Scientist: The target is a HEPN domain-containing protein from Stenotrophomonas.

Target sequence: MAKKTPEQIADEEERTSSLGLLRYAHEYQRAAEMVKQQDDRSVVPYMLIAHSLELGLKAFLRSRGATLDALLELRHGLPRIHERAMGKRLDRLWPSAAELLPTLELLEAANHRQALRYIVNGTKTYPDWNVVNLYAQGMIVALTEHCLRDKFGGKAGAAEVKKNRGPRNVFPKPVPRKT

Starting minibinder: FDDVEEAKKALSKLSKHLEDVMDDLMDEIDDDDDDDDEAKELIKKVKEKLKDPPIAYTKLVKKFNKRNGNGVVIIE

Co-folded model of the target and the binder:
């Protein structure tokens, strides 16, 4: 299809930075809470919160050098994304990260086959809403400072990275938004 | 039952706290374009706001997991 302009590429990179992905993760978590408050019997919040968890895990991987193509190739495989994040030591930023795996397995099973299983099986198993929502909130909290430092990497972020043993590649300059 | 209501209140406080932090963060980023001192100050603000949540997330997770048998719900 048509090639993207340099401005479109830069805008896309900014939206898909680690902090940009974390911002989207929070927006999905907030939306999930809103739907849950309006309809406590709805399963839609589980679809939204699963996407929040996906985006937060991908935000972490992005901060560890994952390319956008690598993130796209992971698609929506929550346990697989989590395994990659644990391999990059997500537990150092978020000590509860390992406890998330059973919840991700339940969400993947319920959401991946939502339409087909809903018609055929009639019964689905979900994690406790409060537990999965707490994990999503805790993930966002644990990653916020890290993703913020990643955004500013050439200055404030470089000092913090040296302390944490995880040296980071030289970041491209941020594309600021003025107006 | 008092434990459940206290946990629900704690959840609401945590959700509000996160929303406030993220909204403030996004407003600050939109204005921040150039300066090491501004970036350092924003990071310091965010770190300080996130350092003391109203209640520990891990404590609440354990409470709900214990109550719901590993946090599994069946919906038909």

All structures and outcomes here are computed rather than measured, so real binding may differ.

In the first round, does Y57F reduce the binder's affinity?

Colleague: Yes, predicted affinity falls. The binder's Tyr57, in helix 2, rests against target Leu134, Gln137, Gly138 and Val141. With phenylalanine, no reliable binding pose emerges, which suggests the hydroxyl matters.

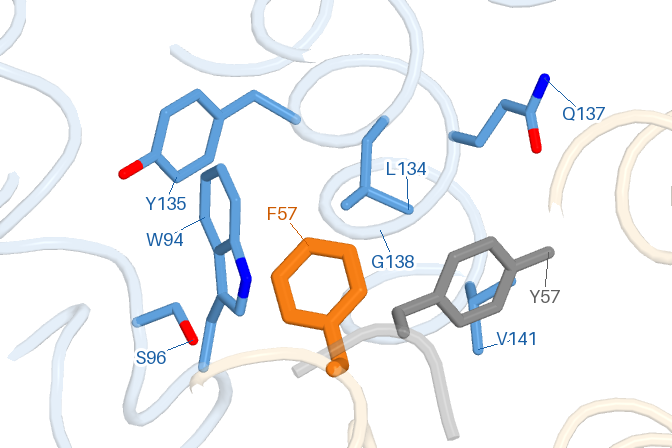
Y57F, with the old side chain gray, the new one orange, and target residues including Leu134, Gln137 and Val141 blue. Throughout, dashed lines are the polar contacts of just the one model drawn; the text follows the consensus of the predictions, so the two can differ.

Scientist: Briefly, how does I29V change binding?

Colleague: It leaves predicted binding about as is, so it isn't kept. In binder helix 1, Ile29 only grazes target Leu19 and Lys151. The smaller valine settles against Lys151, while binder Met26 gains target Leu19 and binder Leu42 loses target Phe152.

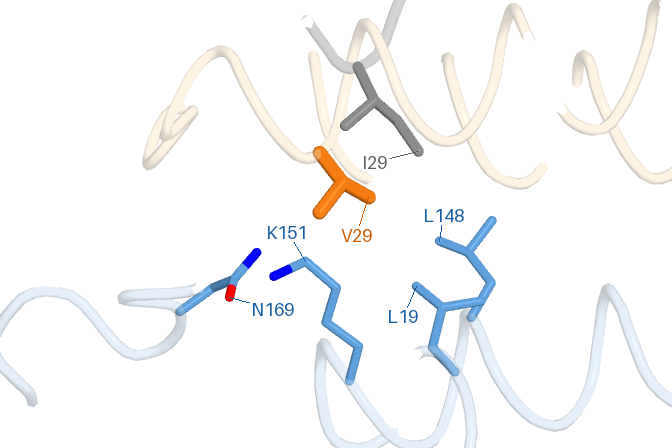
I29V beside target Leu19, Leu148 and Lys151.

Scientist: Would ordering L11Y with V73M give me a better binder?

Colleague: No, a worse one is predicted, with no dependable pose. Binder Leu11, in helix 1, touches target Asn130 and Leu134, while binder Val73 pairs its strand backbone with target Tyr126. Tyrosine may crowd, or methionine may suit a strand less well.

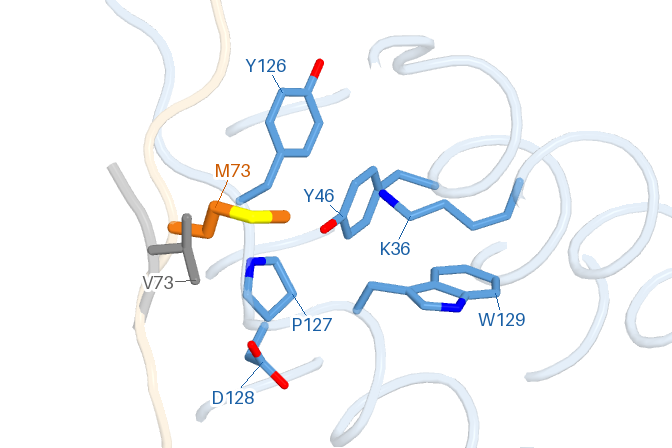
V73M near target Tyr126, Pro127 and Asp128.

Scientist: Is D36E tolerated without loss of affinity?

Colleague: No, modelled affinity drops, and the pose becomes uncertain. Binder Asp36, in helix 2, hardly reaches target Lys155, and glutamate keeps the charge, so the contacts don't explain this.

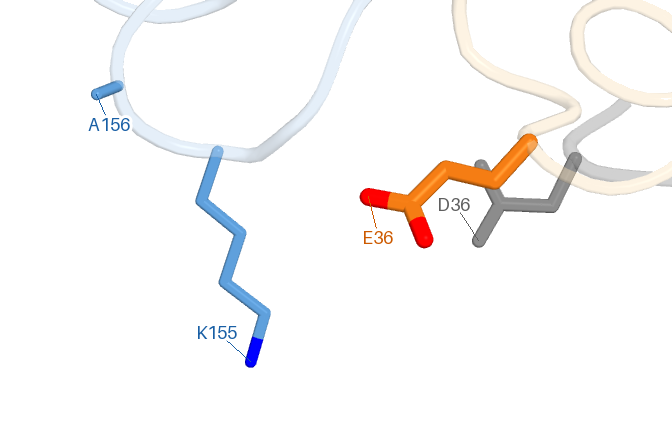
D36E beside target Lys155 and Ala156.

Scientist: What consequence do I43Y and Y57F have together?

Colleague: Binding is expected to weaken. Binder Ile43, in helix 2, lies against target Leu148 and Arg149, but the variant has no convincing placement. Y57F is unfavorable alone, so the effect of Tyr43 is unclear.

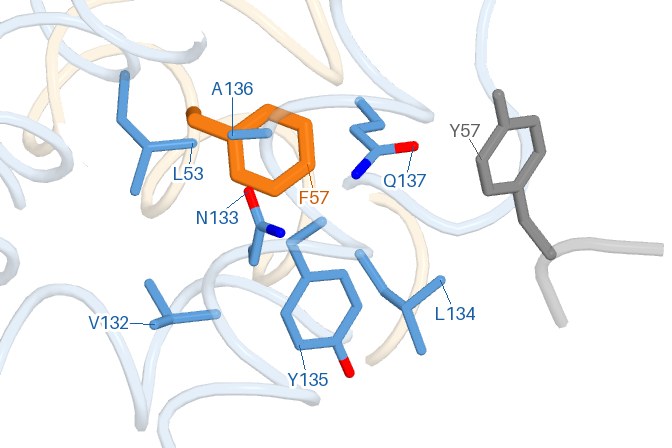
Y57F, overlaid on the earlier pose, near target Leu134 and Gln137.

Scientist: Can I29Q with L42N be regarded as beneficial?

Colleague: No, the pair is predicted to be detrimental, leaving no clear pose. Binder Leu42, in helix 2, meets target Phe152, and binder Ile29 sits at the interface's edge. Making both polar plausibly costs hydrophobic packing.

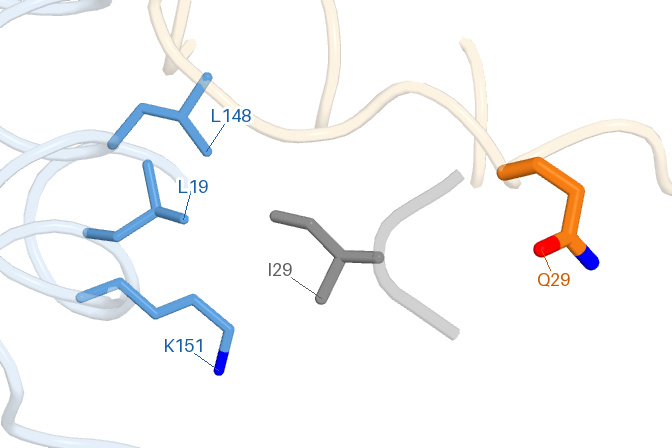
I29Q, overlaid on the earlier pose, near target Leu19 and Lys151.

Scientist: Does L18A reduce affinity?

Colleague: Yes, computed affinity decreases. From binder helix 1, Leu18 reaches target His26, Gln137 and Ile140. Alanine is probably too short to fill that space, and the binder cannot be placed reliably.

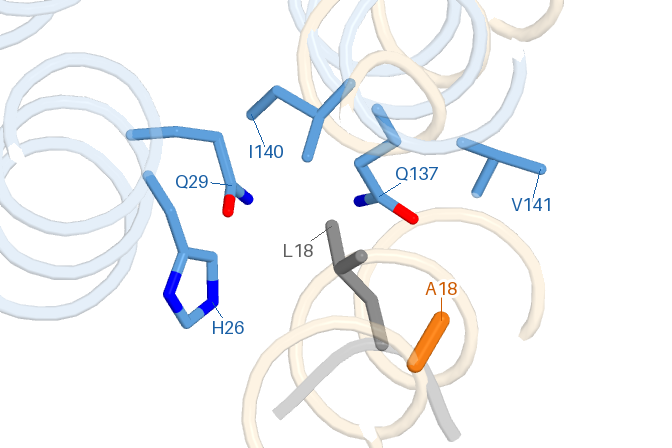
L18A, overlaid on the earlier pose, near target His26, Gln137 and Ile140.

Scientist: How do L18K and N65D change binding?

Colleague: They erode predicted binding and leave the pose in doubt. Lysine may bury a charge where Leu18 packed, though binder Asn65, in helix 2 and just brushing target Val131, also becomes charged. The starting design remains the running best.

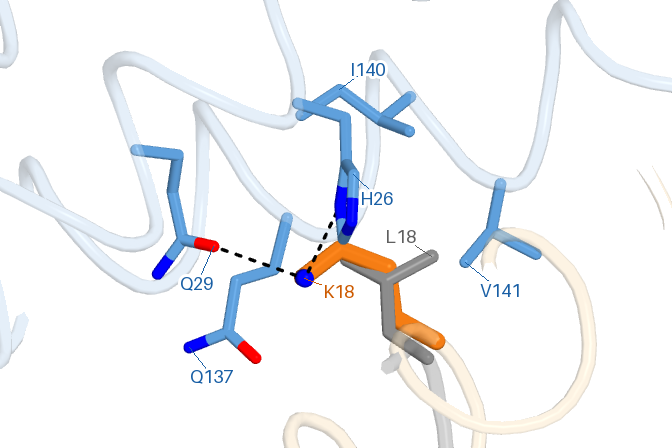
L18K among target His26, Gln137 and Ile140.

Scientist: Would ordering I29V with T58H give me a better binder?

Colleague: Yes, a better one is predicted, and it becomes the running best. Binder Val29 now contacts target Leu19 and Lys151, binder Met26 also reaches Leu19, and binder Asp30 forms a salt bridge with target Arg23. In binder helix 2, Thr58 skims target Ser96, and His58 skims both Ser96 and Glu99. Since I29V alone is neutral, histidine seems to contribute, though its faint contacts don't show how.

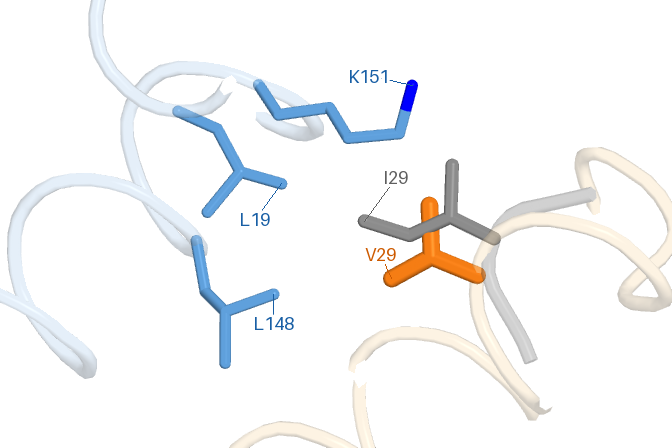
I29V with target Leu19, Leu148 and Lys151.

Scientist: Is L50F tolerated on that design?

Colleague: Yes, and predicted affinity improves greatly, so it is carried forward. In binder helix 2, both leucine and phenylalanine sit on target Val141 and Thr144, but the larger ring may cover them more fully. Elsewhere, binder Asp34 gains a salt bridge to target Arg165, and binder Leu18 loses target Ile140.

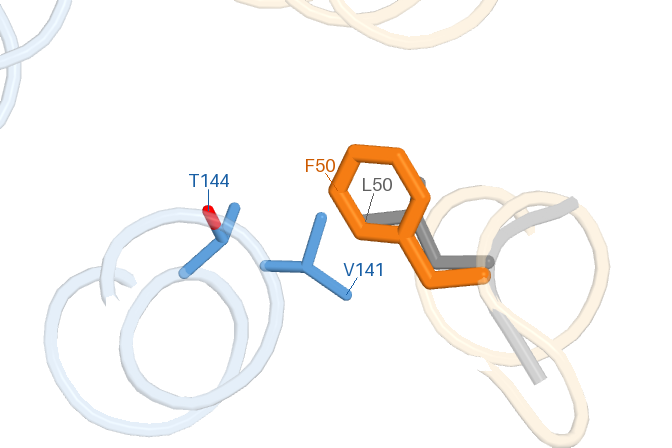
L50F beside target Val141 and Thr144.

Scientist: What do V46R and Y57F do to binding?

Colleague: Modelled binding becomes much weaker, with no trustworthy pose. Binder Val46, in helix 2, nestles against target Thr144 and Leu148, where a long, charged arginine probably fits poorly. Binder Tyr57 hydrogen-bonds to target Gln137 in the running best, which a phenylalanine side chain cannot do. Both mutations may contribute.

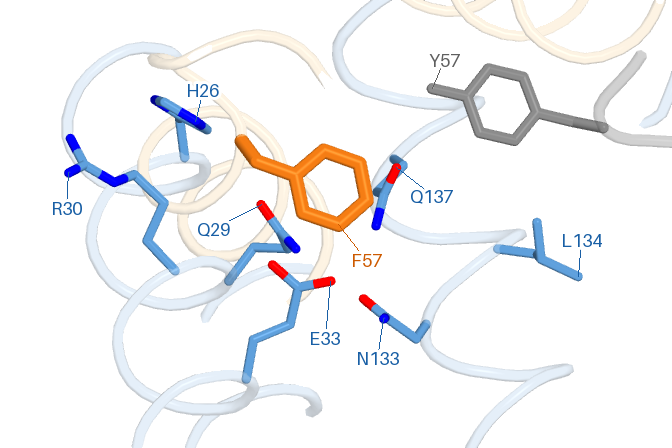
Y57F, overlaid on the earlier pose, with target Glu33, Leu134 and Gln137.

Scientist: Can F50Q with V61A be considered beneficial?

Colleague: No, it is predicted to be strongly detrimental. Binder Gln50 trades the ring's packing for a hydrogen bond to the backbone of target Val141. Farther along helix 2, Ala61 keeps valine's partners, target Leu134 and Tyr135, with less bulk. Despite gains elsewhere, binder Ser15 loses its hydrogen bond to target Gln137, and binder Asp23 its salt bridge to target Arg30. Reduced nonpolar coverage at either mutated site could be responsible.

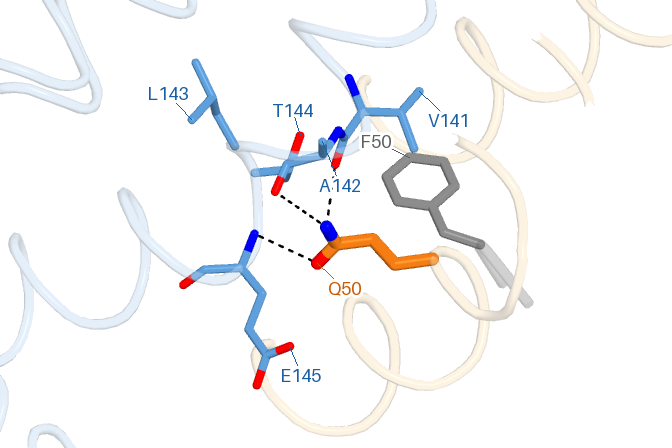
F50Q near target Val141, Thr144 and Glu145.

Scientist: Do L18P and E19R reduce affinity?

Colleague: Yes, predicted affinity falls sharply, and no credible pose remains. Binder Leu18 contacts target His26 and Gln137, and binder Glu19 pairs with target Arg30. Proline likely disrupts helix 1, while arginine could turn attraction into repulsion.

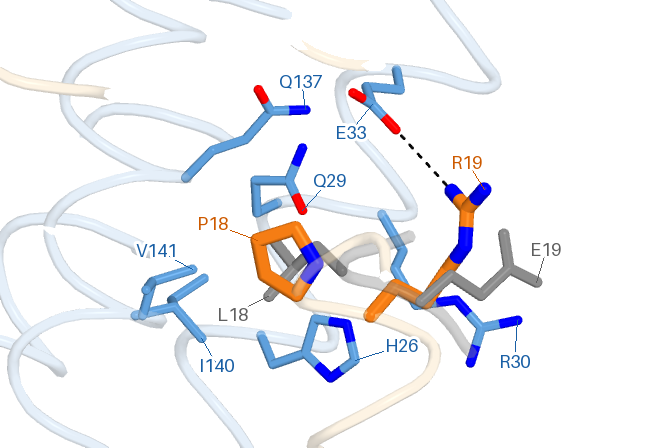
L18P and E19R near target His26, Arg30 and Gln137.

Scientist: How does D34Y change binding?

Colleague: It boosts predicted binding and joins the running best. In the binder's loop between the helices, Asp34's salt bridge with target Arg165 gives way to Tyr34 lying against target Phe152. Aromatic packing may be worth more here than a charge pair competing with water.

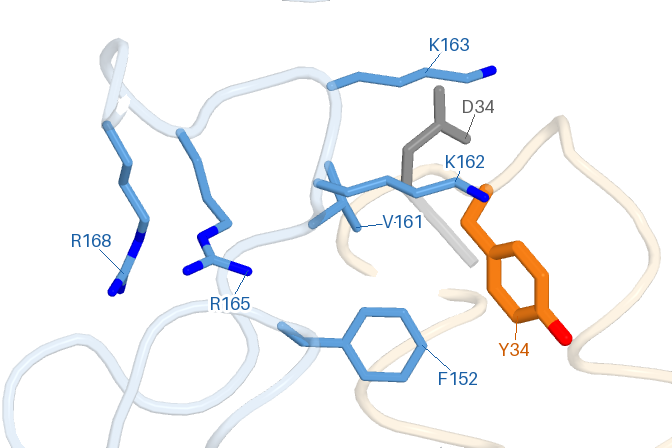
D34Y with target Phe152 and Arg165.

Scientist: Would ordering F64H give me a better binder than I have now?

Colleague: No, a far worse one is expected, so Phe64 stays. From binder helix 2, it covers target Asn130, Val131 and Leu134. Histidine gains a hydrogen bond to target Asp128 but loses Leu134, and binder Asn68 loses its own bond to Asp128. The site seems to prefer the larger, nonpolar ring.

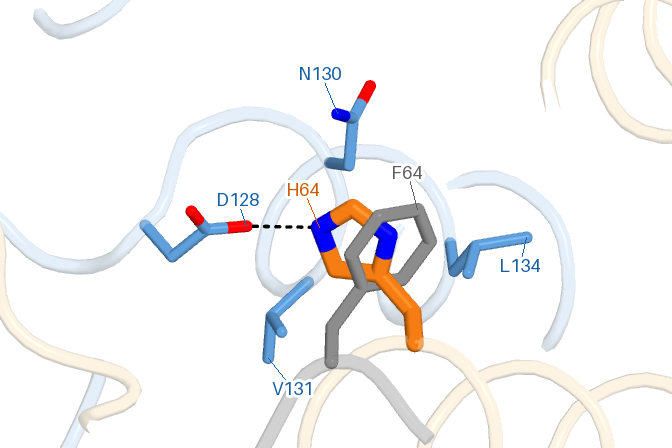
F64H among target Asp128, Asn130, Val131 and Leu134.

Scientist: Which design is best overall?

Colleague: The one carrying I29V, D34Y, L50F and T58H, predicted to bind far better than the start, with a confidently modelled interface: FDDVEEAKKALSKLSKHLEDVMDDLMDEVDDDDYDDDEAKELIKKVKEKFKDPPIAYHKLVKKFNKRNGNGVVIIE

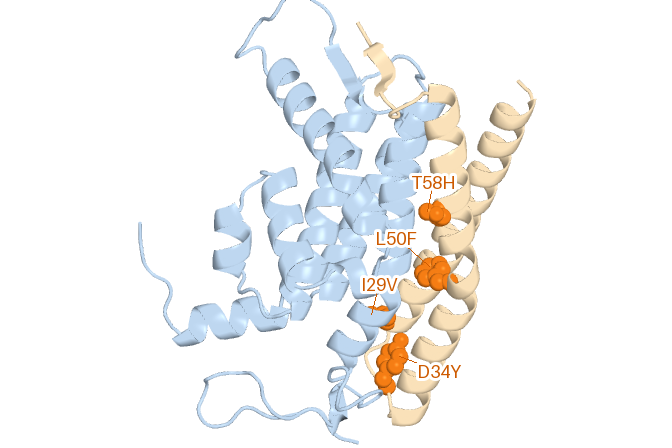
The final complex, with the target pale blue, the binder pale orange and the mutated side chains as orange spheres.

Scientist: What does this target want from a binder?

Colleague: The predictions favor hydrophobic and aromatic coverage of the target helix running from Asn130 to Phe152. The binder supplies Phe64 at target Leu134, Tyr57 with its hydroxyl at Gln137, Phe50 at Val141 and Thr144, and Tyr34 at Phe152. Binder Leu18 appears to need its bulk. The binder's aliphatic Leu42, Ile43, Val46 and Val61 fill out this face, although they are only mutated alongside other positions.

Around that core, the favored design sets binder Glu19 and Asp23 against target Arg30, and binder Asp30 against target Arg23. Its Val73 and Ile75 pair backbones with target Tyr126 and Lys124.

The predictions argue against shrinking the core side chains, making them polar or charged, or removing the hydroxyl of binder Tyr57. Proline within helix 1 and a positive charge facing target Arg30 look unfavorable, at least together. In these models, a new hydrogen bond does not appear to make up for lost aromatic packing.